Client: The target is nicotinamidase, with this sequence: MTKMGGKKIVVIVDMQNDFIDGALGSKEAPQIVEGCVKKVAKAYEDGDQVIFTRDTHYDDTYMNSEEGKNLPVVHCIEDSYGWNIASAFGNYTSNSVRLNKETFGSVQLGQRIAEMCARDKSIESVELCGLCTDICVISNALLIKAFNPNLPIYVDAACSAGVTPESHDTAIKAMEACQIHILNKGKEPWRE

The starting design is a 64-residue minibinder: MSYWQEVFAIIMYRAVKRRLEAGLSPSEPGLFTPAELEKLREIAKEYPDPEFRAALYEVLKAFD

A model of the two together, with the target as the first chain:
């Protein structure tokens, strides 16, 4: 079937081992991996664009940063196992754009998406999922909106997880208040 | 107690529990720094929920 109409950009936020089952892992994070992989596979089938983000830190600077002072747990050190995107994504990782960031939200991601949309008017939306709903997902959703305020932005709740289920729900409500469209709210695989 | 102190305690607790459930030693070199452990001990003294406070003390025993 030929896809009629527009394309989307699918952003897979920080699906890295440290956030799934490493230093910052949770009970919920492993349960969204399969859904995120399926979302990437569908994006490839549909001719959509896929961007992975990677939280990226360095042994000699993290603990002295504002983030490190608030959360003194070293994680996602560049080239470590914890920094790697989960192996379940297979070749989708190496075949897709990967943007490293040292911050919750990435100015580079916001700028890149605005540039992509300026160059390709068939891009009609952005969809985010990944980790963590209440930190990096919401931060990047809001940054993308600031750079391109007329672009519809979607977050798939069933492919996202927060620090806790409660903080995930808080972030979902906050994103709704900011006119971000939430998909699959209440259908998270880790819910209940 | 601040929001991020609560998040830190949750993350540290999960990391220890996950390693124990996987059959790994939480005292393995490089798992946590002395500063991380000292901060967790400080937070545990003040953690308001007594059930989670007890859980924090339990996992801290692995480093005694």
């Amino acid at each position: 079937m030929t896809k009629m109409g527009g394309k989307k950009i699918v952003v897979i936020v920080d699906m890295q081992n440290d956030f799934i089952d490493g230093a910052l892992g949770s009970k919920e994070a492993p349960q969204i991996v399969e859904g995120c992989v399926k979302k990437v596979a569908k994006a490839y089938e549909d001719g959509d664009q896929v961007i992975f983000t990677r939280d990226t830190h360095y042994d000699d600077t993290y603990m002295n940063s504002e983030e490190g002072k608030n959360l003194p747990v070293v994680h996602c050190i560049e080239d470590s196992y914890g920094w790697n995107i989960a192996s379940a994504f297979g070749n989708y990782t190496s075949n897709s754009v990967r943007l490293n960031k040292e911050t919750f939200g990435s100015v580079q991601l916001g700028q890149r998406i605005a540039e992509m949309c300026a160059r390709d008017k068939s891009i009609e939306s952005v969809e985010l999922c990944g980790l963590c709903t209440d930190i990096c997902v919401i931060s990047n959703a809001l940054l993308i909106k600031a750079f391109n305020p007329n672009l519809p932005i979607y977050v798939d709740a069933a492919c996202s997880a927060g620090v806790t289920p409660e903080s995930h729900d808080t972030a979902i409500k906050a994103m709704e208040a900011c006119q971000i469209h939430i998909l699959n709210k209440g259908k998270e695989p880790w819910r209940e | 107690m601040s929001y991020w102190q609560e998040v830190f305690a949750i993350i540290m607790y999960r990391a220890v529990k996950r390693r124990l459930e996987a059959g790994l030693s939480p005292s393995e070199p490089g798992l946590f720094t002395p500063a991380e452990l000292e901060k967790l001990r400080e937070i545990a003294k003040e953690y308001p929920d007594p059930e989670f406070r007890a859980a924090l003390y339990e996992v801290l025993k692995a480093f005694d």

Where does it sit on the target?

Consultant: Every structure and binding outcome here is a computed prediction, not a measurement. The site consists mostly of target loops: Asp21 through Ser26, Leu71 through Val73, Phe104, Ile135, Val163 and Thr164. Target helices add Asn70 and Ser167.

The binder meets this surface with its first helix. Its Trp4 lies against target Asn70, Leu71, Phe104 and Ile135, its Phe8 against Leu71, Pro72 and Val73, and its Ile11 against Leu24 and Leu71. Farther along, binder Arg14 and Arg18 hydrogen-bond to the target's backbone.

Client: Does the substitution M12W weaken or strengthen the binder's grip?

Consultant: Neither; the predicted grip is essentially unchanged. Met12, in the binder's first helix, only grazes target Val73, and the larger tryptophan finds no lasting contact. Binder Tyr3 gains a hydrogen bond to target Ser167, without evident benefit. The starting design remains the current lead.

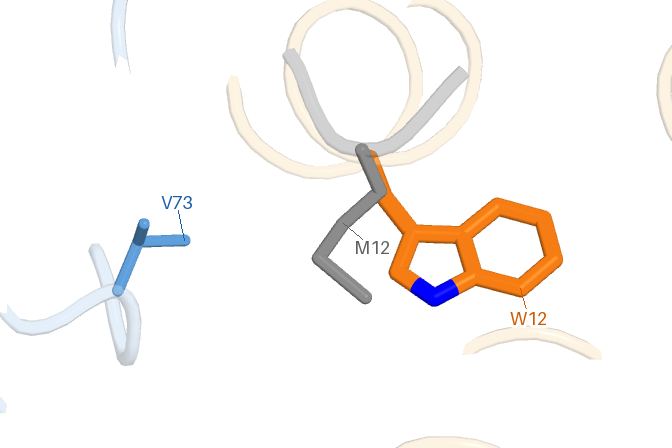
M12W near target Val73, with the old side chain in gray, the new one in orange and the target in blue. Each close-up shows one of several predicted models, with close polar atoms joined by dashes; the text follows the consensus of the predictions, so the two can differ.

Client: Do W4N and R18Y together cost us any binding?

Consultant: Yes, a great deal of predicted binding is lost. This candidate gives up the broad packing of binder Trp4 and the hydrogen bond from binder Arg18 to the backbone of target Asp21. It has no reliable placement on the target, and the effects of the two substitutions cannot be separated.

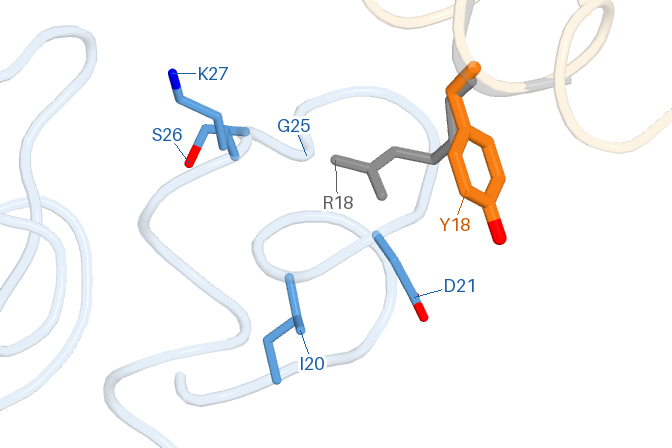
R18Y, with the candidate laid onto the earlier design's pose, near target Asp21, Gly25, Ser26 and Lys27.

Client: If we make I11F, do we lose affinity?

Consultant: No, we gain predicted affinity. Binder Ile11 rests against target Leu24 and Leu71, whereas phenylalanine keeps Leu24 and trades Leu71 for Val163. Its longer, flat ring probably bridges these two hydrophobic loop residues well. I11F is carried forward in the current lead.

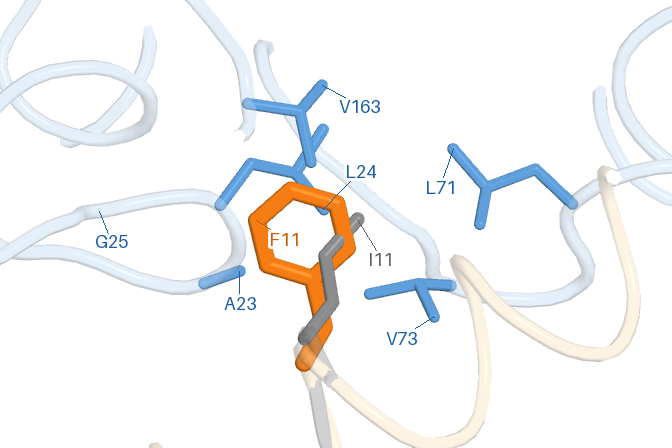
I11F among target Leu24, Leu71 and Val163.

Client: Is W4Q with E36M enhancing, neutral or detrimental for affinity?

Consultant: Detrimental, by prediction. Binder Gln4 keeps target Asn70 but loses Leu71, Phe104 and Ile135, hydrophobic partners that suit a small amide poorly. Position 36, in the binder's second helix, only brushes target Pro72 as either glutamate or methionine. That points toward position 4, though the pair does not isolate it.

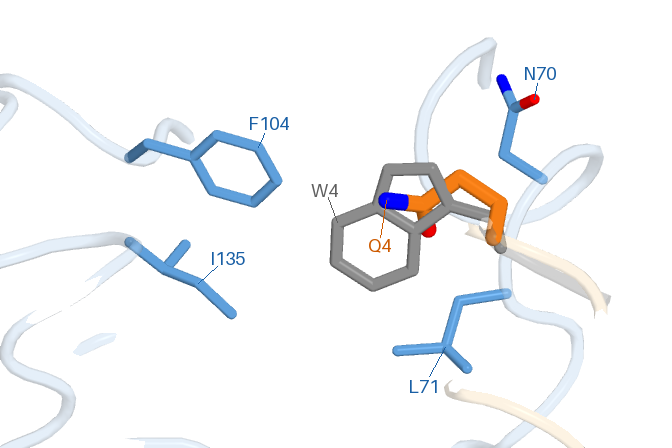
W4Q beside target Asn70, Leu71, Phe104 and Ile135.

Client: Can the R14L candidate out-bind the current lead?

Consultant: No, it is predicted to fall far short. Binder Arg14 lies against target Ser26 and hydrogen-bonds to the backbone of Val163. With leucine, no dependable binding arrangement emerges. A leucine side chain cannot form hydrogen bonds, so this spot probably needs a polar group.

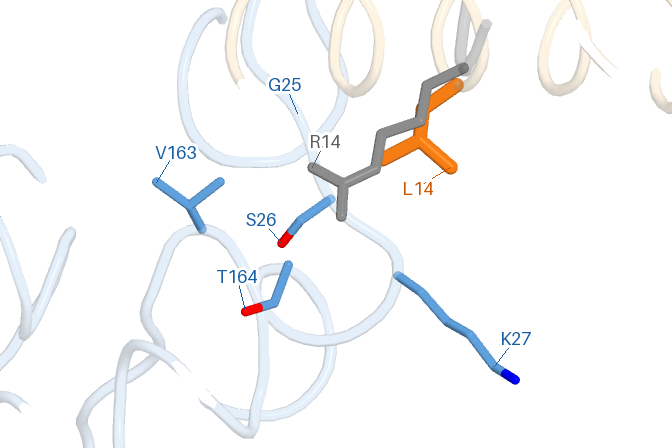
R14L near target Gly25, Ser26 and Val163.

Client: Should I10V with F11A bind worse than the current lead?

Consultant: Yes, it is expected to bind far worse. Binder Ile10 only skims target Thr164, while binder Phe11 spans target Leu24 and Val163. With both shortened, the binder's placement becomes uncertain. Removing the ring is the likelier cause, since alanine has so little reach.

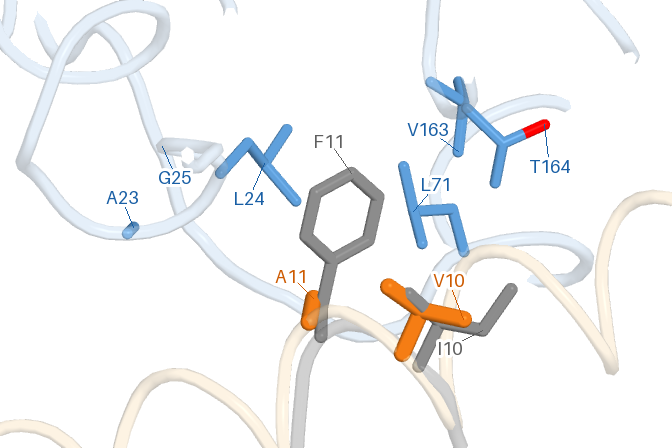
F11A and I10V near target Leu24, Val163 and Thr164.

Client: Does M12A loosen or tighten the grip?

Consultant: Neither; the modelled grip stays about the same. In the current lead, binder Met12 has no persistent target partner, and neither does alanine. Tolerance of both a large and a small replacement suggests that this side chain contributes little. The lead keeps methionine.

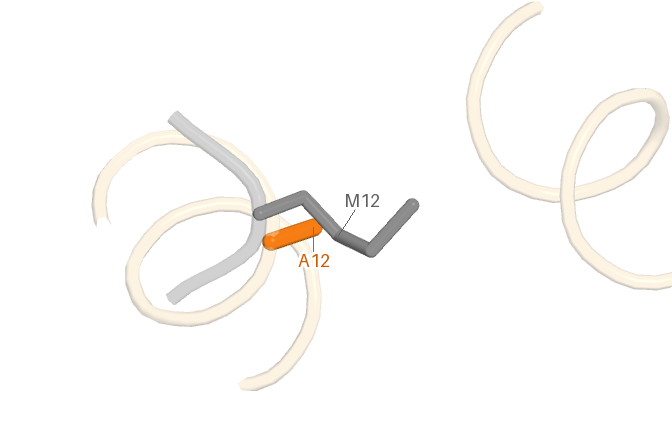
M12A, with no target residue close enough to be drawn.

Client: Is there a binding cost to F11V with R14N?

Consultant: Yes, predicted binding drops. Binder Val11 still meets target Leu24 but no longer reaches Val163. Binder Asn14 lacks arginine's hydrogen bond to Val163 and only grazes target Gly25 and Ser26. Elsewhere, binder Tyr3 bonds to target Ser167 and binder Ile10 settles against target Thr164, without making up the difference. Either substitution could be responsible.

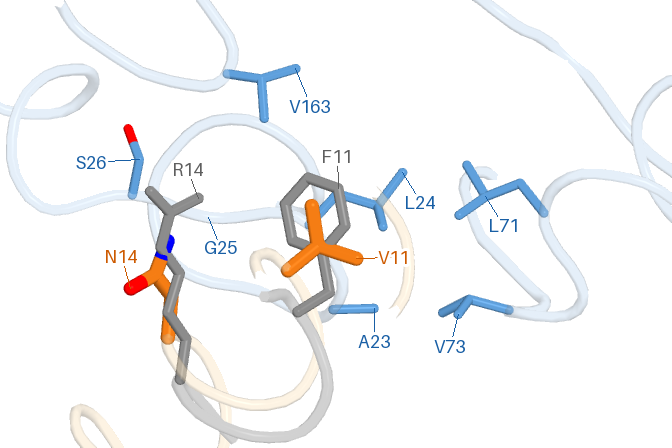
F11V and R14N near target Leu24, Gly25, Ser26 and Val163.

Client: If we make W4Y and E36M, do we lose affinity?

Consultant: Yes, computed affinity falls. Of tryptophan's target partners, binder Tyr4 retains only Asn70, and binder Met36 stays at the fringe of target Pro72, as glutamate does. Tyrosine is aromatic, but its smaller ring and polar tip may be unable to cover the same hydrophobic surface.

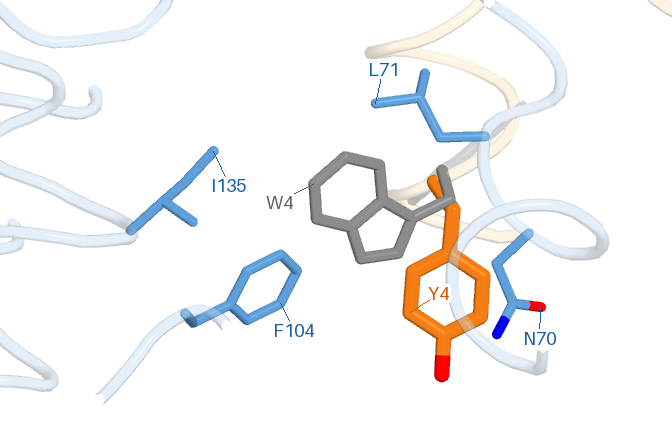
W4Y beside target Asn70, Leu71, Phe104 and Ile135.

Client: How would you classify the effect of Y3K with W4M?

Consultant: Strongly detrimental in the prediction. Binder Tyr3 has only marginal contact with target Asp134 and Ser167, whereas binder Trp4 is extensively packed. The candidate finds no convincing position, so its new contacts are unknown. Flexible methionine may replace a broad, rigid ring poorly, though the lysine could also contribute.

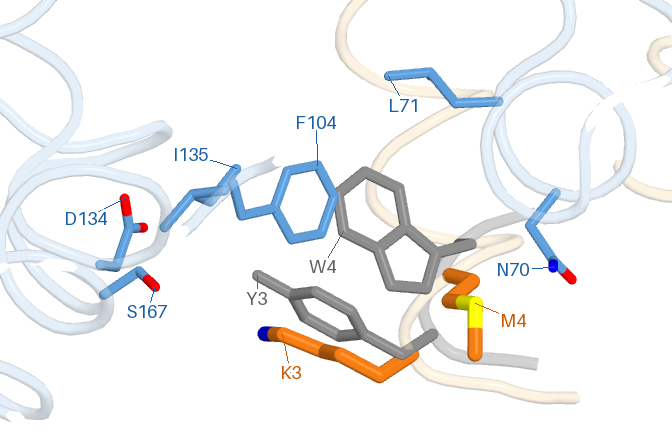
W4M and Y3K near target Leu71, Phe104, Asp134 and Ser167.

Client: Can E36I with K39I out-bind the current lead?

Consultant: No, it is a predicted tie. Glu36 and Lys39, both in the binder's second helix, lightly touch target Pro72. Binder Ile36 sits more firmly against that proline, while Ile39 has no stable contact. Binder Tyr3 also bonds to target Ser167. These shifts bring no clear net gain, and the lead stands.

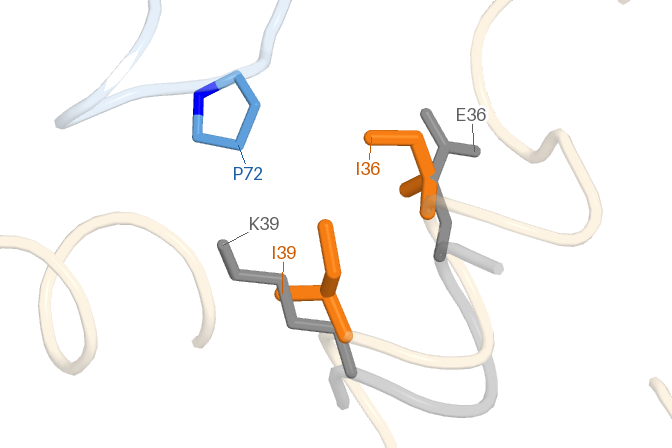
E36I and K39I beside target Pro72.

Client: Should W4Y alone bind worse than the current lead?

Consultant: Yes, far worse by prediction. Without tryptophan against target Asn70, Leu71, Phe104 and Ile135, the binder cannot be placed reliably. This isolates position 4 and suggests that an aromatic ring is not sufficient without tryptophan's size and shape. The contacts do not explain why the loss is smaller alongside E36M.

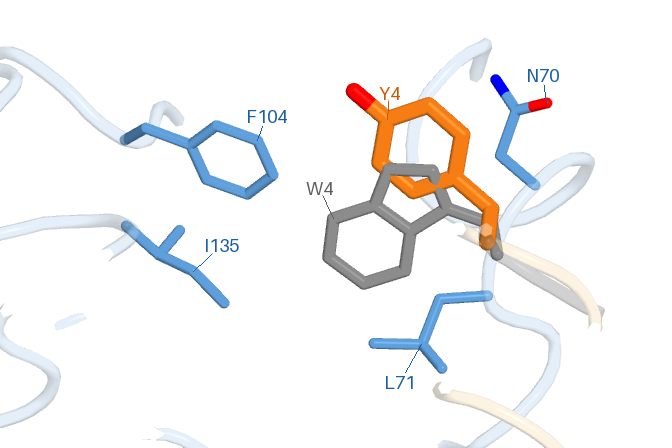
W4Y with target Asn70, Leu71, Phe104 and Ile135.

Client: Do R14N and R19A together weaken or strengthen the grip?

Consultant: They strengthen the predicted grip. Binder Asn14 exchanges arginine's contacts with target Ser26 and Val163 for a hydrogen bond to the backbone of Gly25, a natural partner for a short amide. Binder Tyr3 bonds to target Ser167, and binder Ile10 gains packing against target Val163. Position 19, also in the binder's first helix, has no steady partner before or after.

Neither substitution can take sole credit, and both enter the current lead. Asn14 makes no such bond in the earlier F11V candidate, so it may rely on binder Phe11 to position the helix.

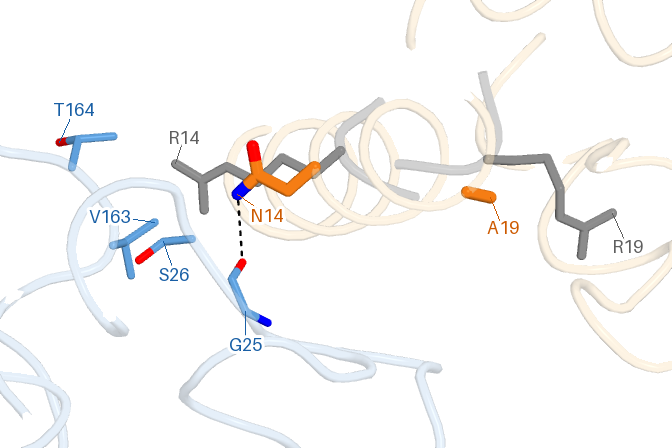
R14N and R19A with target Gly25, Ser26, Val163 and Thr164.

Client: Do I10V and A15R cost us anything?

Consultant: No, predicted binding holds. Binder Val10 keeps isoleucine's packing against target Val163 and Thr164. Binder Ala15 scarcely reaches target Ala23, while arginine lies against it and bonds to its backbone. Binder Met12 picks up target Val73, but the bond from binder Tyr3 to target Ser167 disappears. The gains and the loss may cancel, and neither substitution is kept.

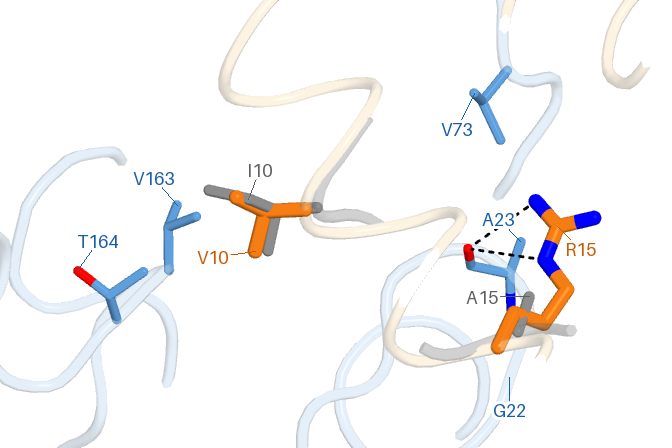
I10V and A15R near target Ala23, Val163 and Thr164.

Client: If we make V7L and F11M, what happens to affinity?

Consultant: Predicted affinity falls sharply. In the lead, binder Val7 and Phe11, one helical turn apart, both press against target Val163. The candidate has no trustworthy bound arrangement. Leucine may crowd that spot, or methionine may lack the ring's flat packing surface.

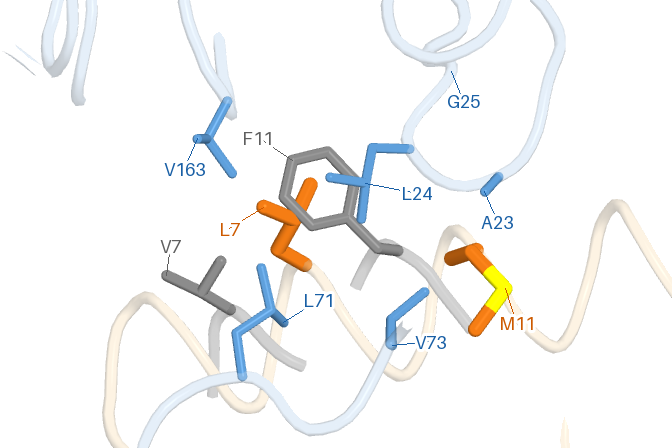
F11M and V7L near target Leu24, Leu71 and Val163.

Client: Is V7H with F11I enhancing, neutral or detrimental?

Consultant: Severely detrimental, as modelled. Again the binder cannot be placed with confidence. Histidine brings a larger, polar ring where binder Val7 meets hydrophobic target Val163, and F11I undoes the earlier favorable substitution. Both could matter, but position 7 is not isolated here.

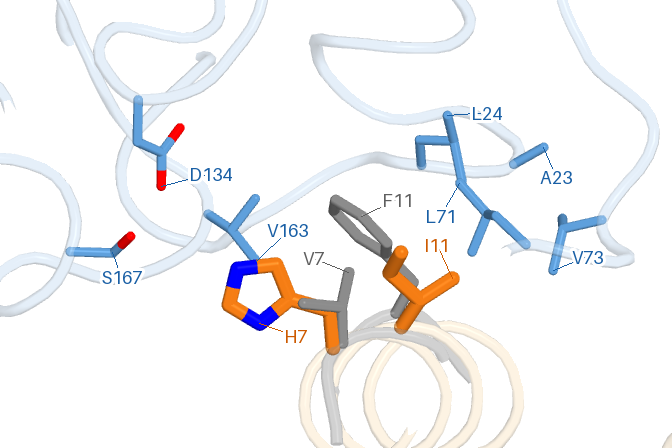
F11I and V7H near target Leu24, Asp134, Val163 and Ser167.

Client: Can F32L with E36Q out-bind the current lead?

Consultant: Yes, it is predicted to. Binder Glu36 only brushes target Pro72 and Val73, whereas Gln36 hydrogen-bonds to the backbone of Pro72. Glutamine can donate a hydrogen to a carbonyl, which charged glutamate cannot. Binder Met12 also comes to rest on target Val73.

Position 32, in a binder loop, has no lasting target contact with either side chain. The new bond is a plausible explanation, but an indirect effect of leucine remains possible. Both substitutions are carried forward.

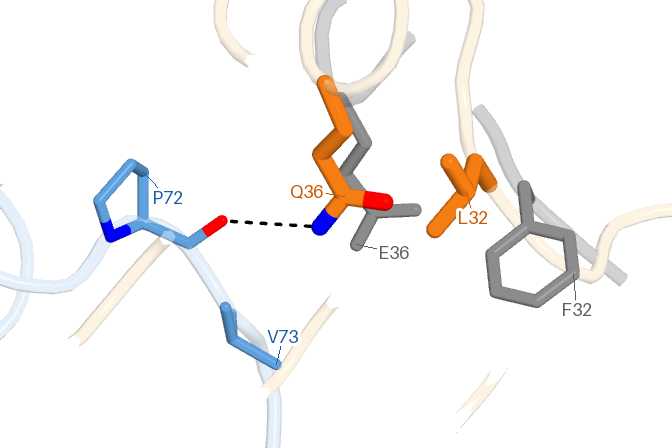
E36Q and F32L with target Pro72 and Val73.

Client: Should the R18Y candidate bind worse than the current lead?

Consultant: Yes, it is expected to bind worse. Binder Arg18 lies against target Asp21 and bonds to the backbones of Asp21 and Gly22. Tyrosine instead leans on target Gly25 and Ser26 and bonds to the backbones of Ser26 and Lys27. These new contacts apparently do not replace the old ones, perhaps because arginine's positive charge also suits the acidic Asp21. Arginine stays.

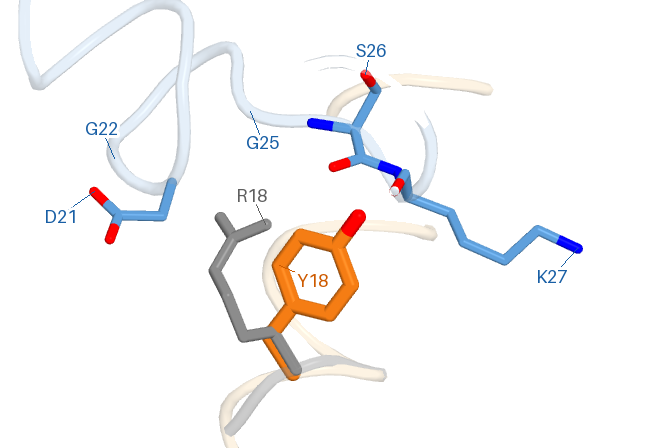
R18Y near target Asp21, Gly22, Gly25, Ser26 and Lys27.

Client: Which design is best overall?

Consultant: The one carrying I11F, R14N, R19A, F32L and E36Q. It is predicted to bind far better than the start, with a confidently modelled interface. Its sequence is: MSYWQEVFAIFMYNAVKRALEAGLSPSEPGLLTPAQLEKLREIAKEYPDPEFRAALYEVLKAFD

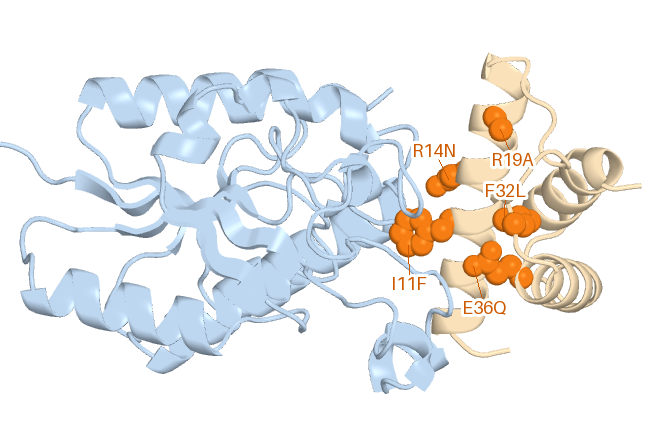
The whole final complex, with the target in pale blue, the binder in pale orange and the side chains that differ from the start as orange spheres.

Client: What does this target want from a binder?

Consultant: The predictions favor a hydrophobic helix face bordered by polar side chains that reach the backbone of the target's loops. The clearest preferences are tryptophan at binder position 4, covering target Leu71, Phe104 and Ile135, and phenylalanine at 11, bridging target Leu24 and Val163. Binder Val7, Phe8 and Ile10 complete that face, although their individual contributions are untested.

Around it, the favored design has Asn14 bonding to target Gly25, Arg18 to target Asp21 and Gly22, and Gln36 to target Pro72, with binder Tyr3 reaching target Ser167. Binder position 12 tolerates very different sizes in the candidates that vary it.

The predictions argue against smaller side chains at binder positions 4 and 11, leucine in place of a hydrogen-bond donor at 14, and tyrosine at 18. They favor preserving the aromatic anchors and the arginine's backbone bonds over simply adding contacts.